The target is the eukaryotic large ribosomal subunit protein eL30: MVATKKTKKSLESINSRLQLVMKSGKYVLGYKQTLKMIRHGKVKLVILANNCPALRKSEVEYYAMLAKTGVHHYSGNNIELGTACGKYYRVCTLAIIDPGDSDIIRNMPEQTGEK

The starting binder is a nanobody, numbered sequentially along its chain: QVQLVESGGGLVQAGGSLRLSCTASGRTFDDYSIAWFRQAPGKEREFLATVDVASGGTYYMDSVKGRFTISRDKGKNTVYLQMDSLKPEDTAVYYCTAANEDDPEEDYWGQGTQVTVSS

Co-folded model of the target and the binder:
């Protein structure tokens, strides 16, 4: 029997930090707006759902690398990321412009959601 | 543009079941997540459940989890809400919506279908 408590706790922690970004910060949702903001140098962190289409994921990762923007691989799927952002639709790609009151940039979980 | 049409509403006795349909026309169905909402007289609109058409991922509010099931048929451009163990409190107009992350200010709504659950 394998306990997944640590993974769930890490996801719940990032979800709380995301919710605070949604309330107090600046962000864009979606592949197109994320790439636009990366090119303009305005993105502090990119978050990708675990089922983001491979070609889009690779492209976002590439442009984030060129802009020296961090990328976090969210352990949940696109519906889980969307609902964590307070939306009733999927979100595959999220760019944080200004974290506001959230400590999400300072306290990024280290690759705990890579599975 | 996309147009949504809900159907399958009606009068049902408590404990009964209904299946609502939300059929999309106009645009590629796979681009959207489809959600169900309801609104009872004098109450605020309530989100119930959503499905991402392409991936099939779902989310349910606690108020309907276990009683309602959302599903999709991509070949028919249709999302279903199977409602079981219906209660008089489920009486409302039910709406479906279509939205996606790339156009967050442009969501589409159907006209609604009435569900009435008698005791």
């Amino acid at each position: 029997m394998v306990a997944t408590k640590k993974t769930k706790k890490s996801l719940e922690s990032i979800n709380s930090r995301l919710q605070l970004v949604m309330k107090s910060g600046k962000y864009v949702l979606g592949y197109k707006q994320t790439l636009k903001m990366i090119r303009h140098g305005k993105v502090k962190l990119v978050i990708l759902a675990n089922n983001c289409p491979a070609l889009r994921k690779s492209e976002v990762e590439y442009y984030a690398m060129l802009a020296k923007t961090g990328v976090h691989h969210y352990s949940g799927n696109n519906i889980e990321l969307g609902t964590a952002c307070g939306k009733y639709y999927r979100v595959c790609t999220l760019a944080i412009i200004d974290p506001g009151d959230s400590d999400i940039i300072r306290n990024m979980p280290e690759q705990t959601g890579e599975k | 543009q996309v147009q949504l049409v809900e159907s399958g509403g009606g009068l049902v006795q408590a404990g009964g079941s209904l299946r609502l349909s939300c059929t999309a026309s106009g645009r590629t169905f796979d681009d959207y997540s489809i959600a169900w909402f309801r609104q009872a007289p004098g109450k605020e609109r309530e989100f119930l459940a959503t499905v991402d058409v392409a991936s099939g991922g779902t989310y349910y509010m606690d108020s309907v989890k276990g009683r309602f099931t959302i599903s999709r048929d991509k070949g028919k451009n249709t999302v279903y809400l199977q409602m079981d163990s219906l209660k008089p409190e489920d009486t409302a107009v039910y709406y479906c919506t279509a939205a996606n992350e790339d156009d967050p200010e442009e969501d589409y709504w159907g006209q609604g279908t009435q569900v009435t659950v008698s005791s």

The site spans target Leu29 to Gln33, Asn77 to Thr83, and a loop from Lys87 to Cys92 that presents two tyrosines and an arginine. All structures and binding effects here come from computer modelling, not from experiment. Each design alters the incumbent, the best binder so far.

What happens if we change Tyr32 to Trp in CDR1 and Thr50 to Ser in CDR2? Tyr32 grazes target Arg90, while Thr50 rests against target Tyr88 and hydrogen-bonds to its backbone.

Prediction: The calculation disfavors the pair and finds no reliable binding arrangement. The larger ring may fit poorly, or threonine's methyl may be missed.

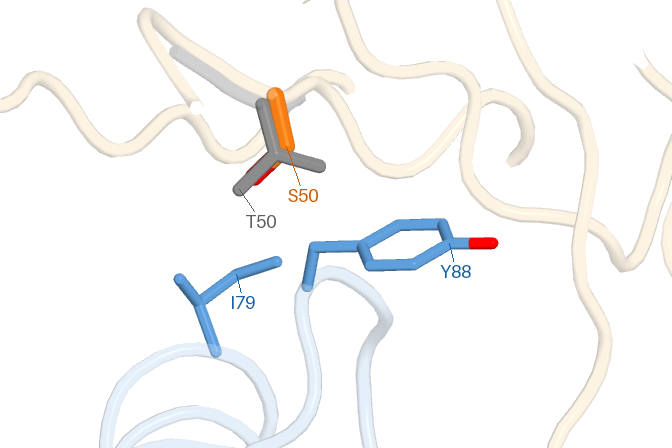
Thr50 to Ser near target Ile79 and Tyr88, with the old side chain gray, the new one orange and target residues blue. Here and below, any dashes link polar atoms that lie close in one sampled model; the description keeps to bonds found in a majority of the models.

How about Asp52 to Ser with Tyr59 to His, both in CDR2? Asp52 lies against target Ile79 and forms a salt bridge with Arg90; Tyr59 leans on target Thr83.

Prediction: Binding is predicted to weaken sharply, and no dependable complex emerges. Neutral serine cannot keep the salt bridge, a plausible cause, though histidine may contribute.

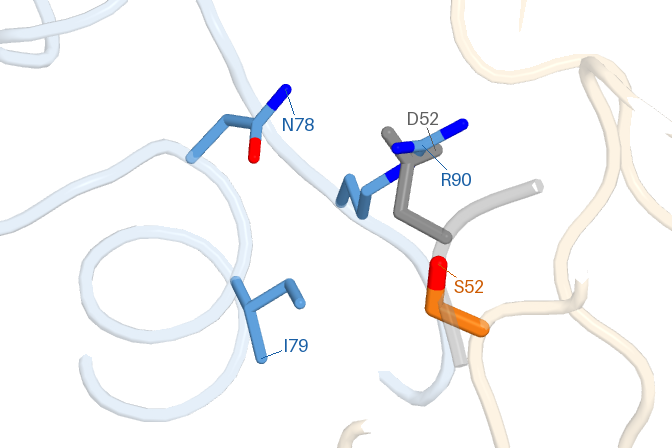
Asp52 to Ser, with target Asn78, Ile79 and Arg90.

Suppose we make Asp30 to Tyr in CDR1 and Asn100 to Tyr in CDR3? Both original residues brush target Arg90, and Asn100 also skims Tyr89.

Prediction: This is predicted to be very harmful, leaving the binder's placement uncertain. Two added rings may crowd the target loop.

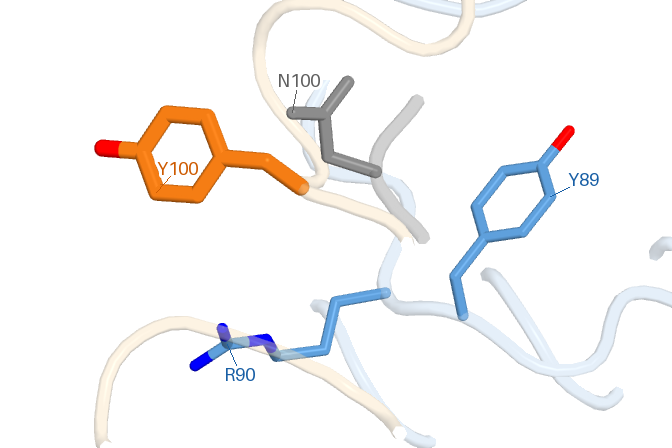
Asn100 to Tyr beside target Tyr89 and Arg90.

What follows from Thr58 to Ile and Tyr59 to Thr in CDR2? Thr58 only just reaches target Ile79, and Tyr59 sits against Thr83.

Prediction: The design is disfavored by the calculation. Ile58 makes no lasting contact, and Thr59 merely grazes target Ile79 and Thr83, perhaps being too short to replace the ring.

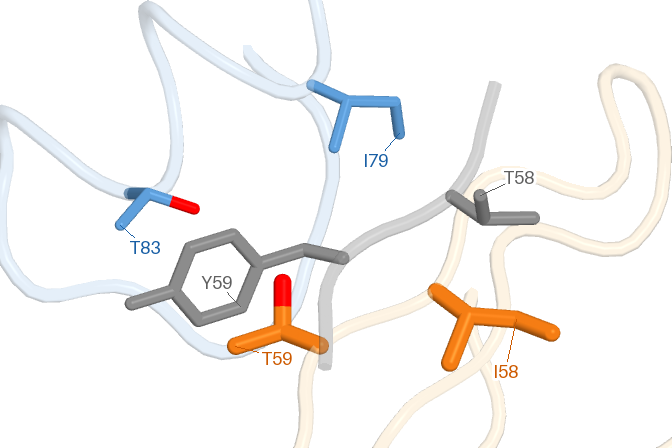
Tyr59 to Thr and Thr58 to Ile, with target Ile79 and Thr83.

What does one extra methylene do, in Asp102 to Glu? This CDR3 aspartate hydrogen-bonds to the backbone of target Tyr31.

Prediction: It is predicted to strengthen binding greatly, giving a new incumbent. Glu102 rests on target Gly30 and bonds to the backbones of both Tyr31 and Lys32. With the charge unchanged, reach is the likely reason: the longer acid can better meet the backbone NH groups at the start of a helix.

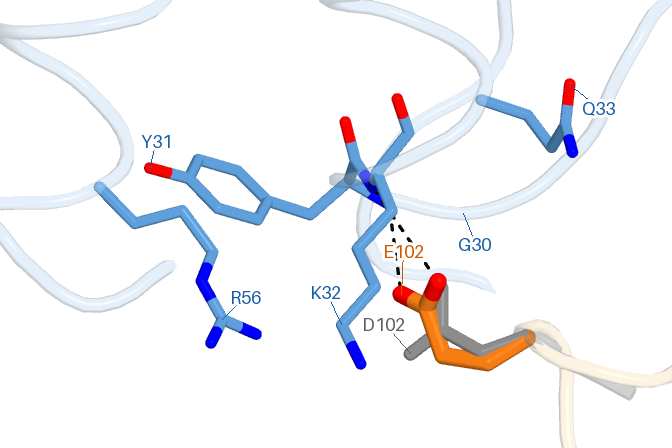
Asp102 to Glu among target Gly30, Tyr31, Lys32, Gln33 and Arg56.

What of Ser33 to Lys in CDR1 together with Asp52 to Pro? Ser33 sits against target Tyr89 and bonds to the Arg90 backbone, while Asp52 touches Ile79 and pairs with Arg90's charge.

Prediction: The calculation strongly disfavors this design and cannot dock it convincingly. Removing an acid and adding a base beside an arginine probably hurts, and proline may distort CDR2.

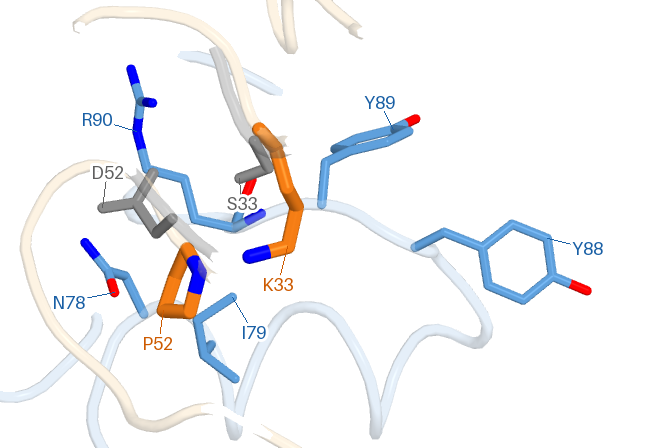
Ser33 to Lys and Asp52 to Pro, overlaid on the earlier pose near target Tyr88, Tyr89 and Arg90.

How does Ala99 to Ile fare by itself? This small CDR3 residue nestles against target Tyr89.

Prediction: A large weakening of binding is predicted, with no trustworthy pose. In this incumbent, there may be too little room for a branched side chain.

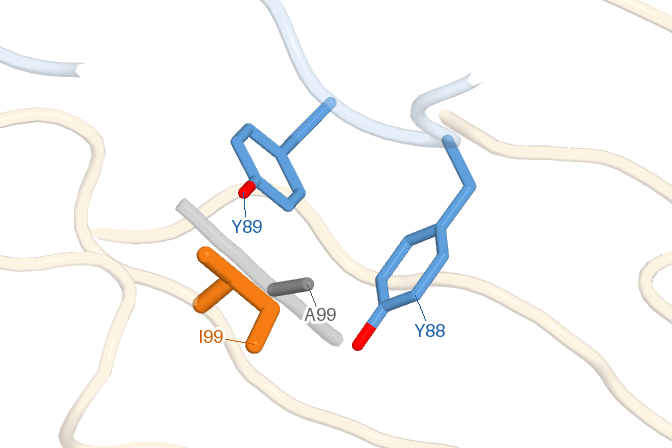
Ala99 to Ile beside target Tyr88 and Tyr89.

Does Ser55 to Thr matter? This CDR2 serine makes only glancing contact with target Asn78.

Prediction: The substitution is predicted to be harmful. Thr55 lightly touches target Asn51 and Asn78, and these contacts do not explain the loss.

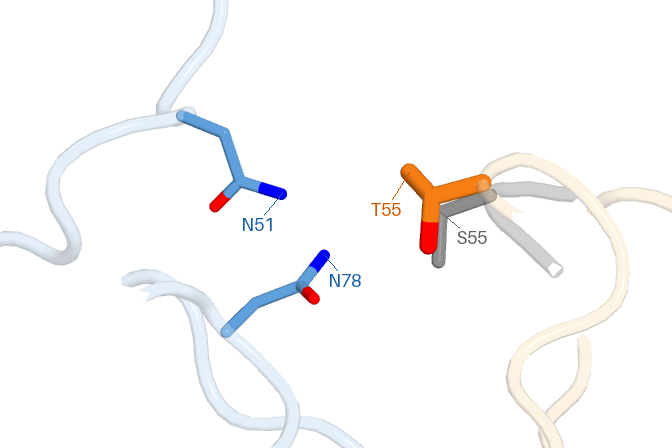
Ser55 to Thr near target Asn51 and Asn78.

What if we introduce two rings, Ser33 to Phe and Ala99 to Tyr? Both old residues lie on target Tyr89, and Ser33 also bonds to the Arg90 backbone.

Prediction: The pair is heavily disfavored by the calculation, and no clear binding mode remains. Phenylalanine has no hydroxyl for hydrogen bonding, and both rings probably compete for limited space.

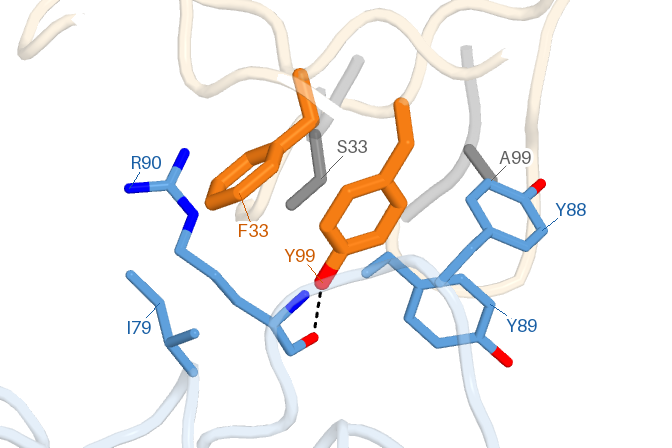
Ser33 to Phe and Ala99 to Tyr, with target Tyr88, Tyr89 and Arg90.

Now consider Gly56 to Asp and Thr58 to Pro in CDR2, plus Asn100 to Asp and Pro104 to Ser in CDR3. Gly56 has no stable contact, Thr58 skims target Ile79, Asn100 skims Tyr89, and Pro104 brushes Leu29 and Tyr89. What do we expect?

Prediction: The set is predicted to be severely harmful, and the complex becomes uncertain. Altering glycine and prolines could reshape both loops, but no single substitution can be blamed.

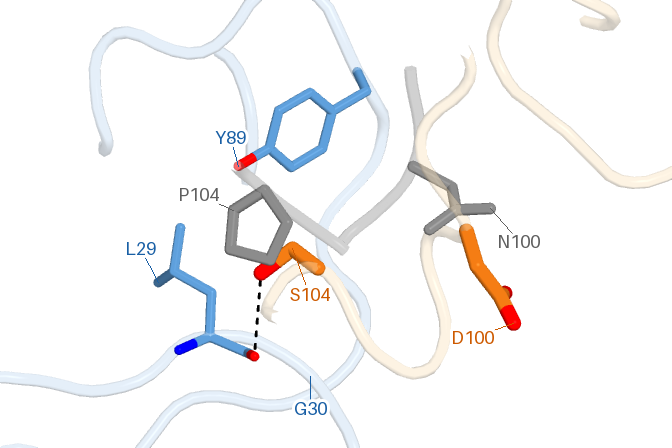
Pro104 to Ser and Asn100 to Asp near target Leu29, Gly30 and Tyr89.

What about Ala99 to Gly, removing the methyl that meets target Tyr89?

Prediction: This is predicted to weaken binding greatly. Target Tyr88 gains hydrogen bonds to binder Thr97 and the backbones of Ala98 and Gly99. However, binder Asp31 and Ser33 lose theirs to target Arg90, and Asp52 leaves Ile79. The methyl may help hold the interface in register.

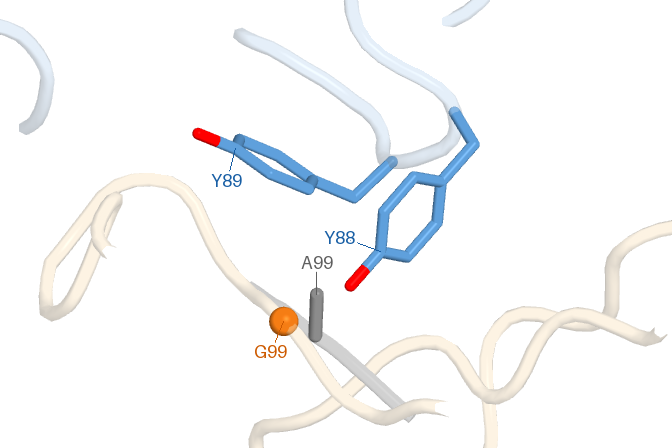
Ala99 to Gly beside target Tyr88 and Tyr89.

Take Gly57 to Leu and Tyr59 to Lys in CDR2, with Glu106 to Lys and Asp107 to Pro in CDR3. Gly57 grazes target Ile79, Tyr59 rests on Thr83, and neither acid holds a steady contact in the incumbent. Where does this lead?

Prediction: The calculation favors the set, which becomes the incumbent. Leu57 settles on target Asn77 and Ile79, Lys59 still meets Thr83, Pro107 brushes Tyr88, and Lys106 stays clear. Binder Thr97 and Ala99 also close onto target Tyr88. Added nonpolar contact may explain the gain, though the four share the credit.

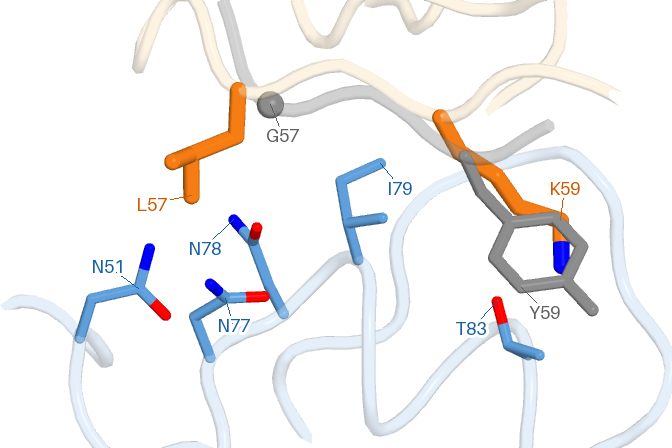
Gly57 to Leu and Tyr59 to Lys, with target Asn77, Ile79 and Thr83.

What do Ser55 to Leu and Glu101 to Trp bring? Ser55 skims target Asn51 and Asn78. In CDR3, Glu101 lies against target Gly30, Val91 and Cys92 and bonds to the backbones of Cys92 and Thr93.

Prediction: Much weaker binding is predicted, without a credible pose. Tryptophan probably cannot fit the glutamate's niche or replace its hydrogen bonds, although Leu55 may also cost something.

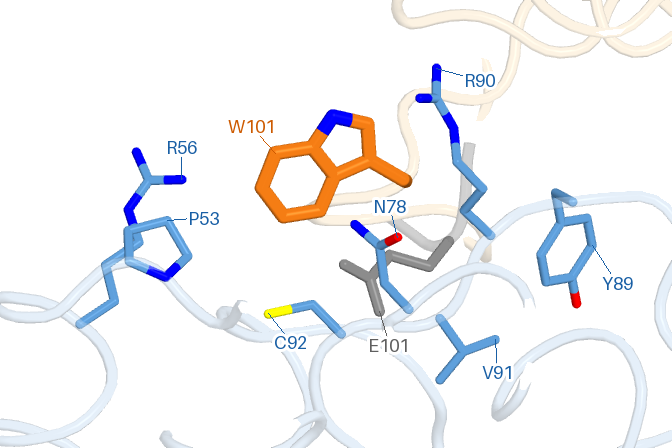
Glu101 to Trp near target Tyr89, Arg90, Val91 and Cys92.

And if Thr50 to Val accompanies Ala99 to Ile? Thr50 touches target Tyr88 and bonds to its backbone, while Ala99 now meets both Tyr88 and Tyr89.

Prediction: The pair is predicted to be helpful and is carried forward. Ile99 lies against both tyrosines, while Val50 only brushes them and target Ile79. Binder Lys59 gains packing on target Tyr88 and hydrogen bonds to Thr83 and the Lys87 backbone, though Asp52 slips off target Ile79 and Glu102 packs less on Tyr31. Isoleucine alone was disfavored earlier, so Val50 or the intervening substitutions presumably let it fit.

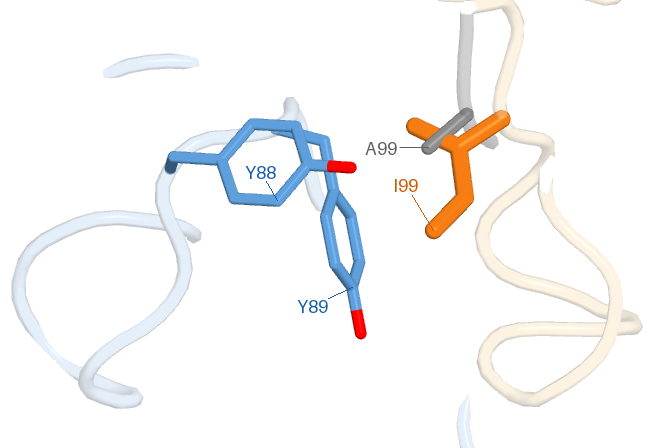
Ala99 to Ile, with target Tyr88 and Tyr89.

What changes with Leu57 to Met, where leucine rests on target Asn77?

Prediction: It is predicted to be harmless but no real advance, so leucine stays. Met57 contacts target Asn77 and Ile79, while binder Lys59 loses its packing on Tyr88. The two effects may cancel.

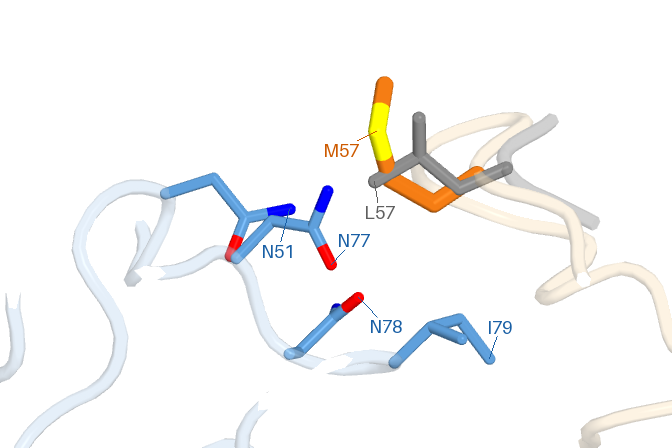
Leu57 to Met near target Asn77, Asn78 and Ile79.

How do Asn100 to Gly and Glu102 to Lys play out? Asn100 grazes target Arg90; Glu102 lies on target Gly30 and Lys32 and bonds to the backbones of Tyr31, Lys32 and Gln33.

Prediction: They are strongly disfavored by the calculation. Gly100 loses contact. Lys102 packs on target Tyr31 and Lys32, bonding to them backbone to backbone, but brings its positive charge close to Arg56. Binder Glu101 pairs with that arginine, while Ser33 loses target Tyr89 and Arg90. Charge reversal probably shifts the interface, perhaps aided by glycine's flexibility.

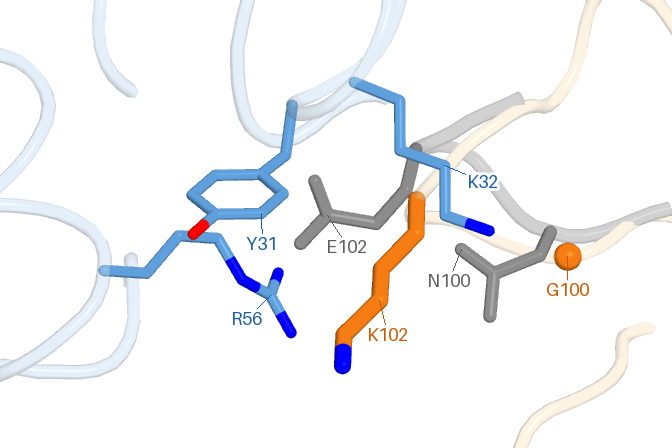
Glu102 to Lys and Asn100 to Gly near target Tyr31, Lys32 and Arg56, with the old binder overlaid on the new pose.

What would Ser55 to Tyr and Thr58 to Met do? The serine skims target Asn51 and Asn78, and the threonine skims Ile79.

Prediction: Binding is predicted to weaken markedly. Both keep their faint contacts, with Tyr55 also brushing target Pro53. Binder Pro104 gains packing on target Tyr89, while Lys59 loses it on Tyr88. These small shifts hardly explain so large a drop.

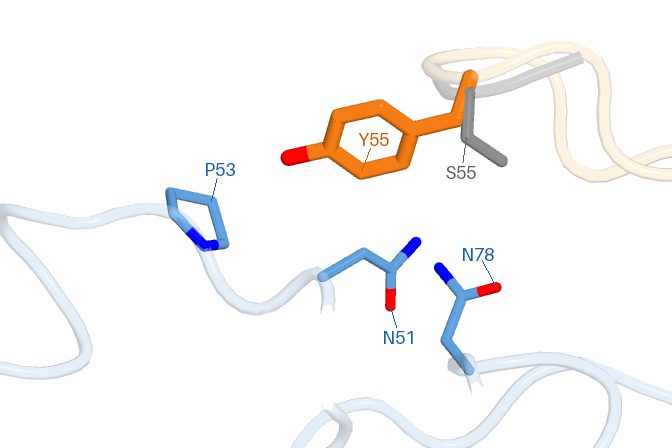
Ser55 to Tyr beside target Asn51, Pro53 and Asn78.

What about Asp31 to Gln in CDR1, where the binder's backbone hydrogen-bonds to target Arg90?

Prediction: The calculation is essentially indifferent, and the incumbent stands. Gln31 keeps the bond, probably because it does not depend on the side chain.

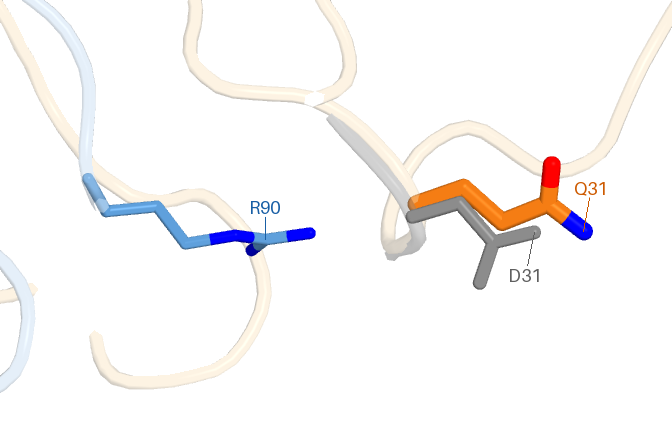
Asp31 to Gln beside target Arg90.

The best design overall carries Val50, Leu57, Lys59, Ile99, Glu102, Lys106 and Pro107. It has a confidently modelled interface and is predicted to bind far better than the start: QVQLVESGGGLVQAGGSLRLSCTASGRTFDDYSIAWFRQAPGKEREFLAVVDVASGLTKYMDSVKGRFTISRDKGKNTVYLQMDSLKPEDTAVYYCTAINEEDPEKPYWGQGTQVTVSS

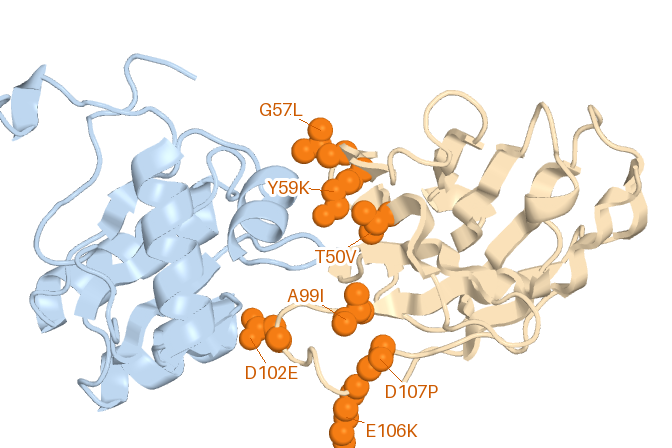
The whole final complex, with the target pale blue, the binder pale orange and side chains that differ from the start as orange spheres.

So what does this target want? The predictions favor acids that reach its exposed backbone: binder Glu102 at target Tyr31 to Gln33, and Glu101 at Gly30, Cys92 and Thr93. Target Arg90 is held by salt bridges from binder Asp52 and Glu101, and by hydrogen bonds from small, polar Ser33 and the backbone of residue 31.

Target Tyr88 and Tyr89 suit a nonpolar cradle, formed by the binder's Ala35, Phe37, Phe47 and Ile99, though that isoleucine is favored only in the later setting with Val50. Alongside, the predictions accept leucine or methionine at binder position 57, against target Asn77, and a long lysine at 59, reaching Thr83 and Lys87.

They argue against glycine at binder position 99 and against enlarging Ser55. On the evidence of combined substitutions, they also discourage replacing the acids at 52, 101 and 102 with other chemistry, or crowding the target's tyrosine loop with new rings.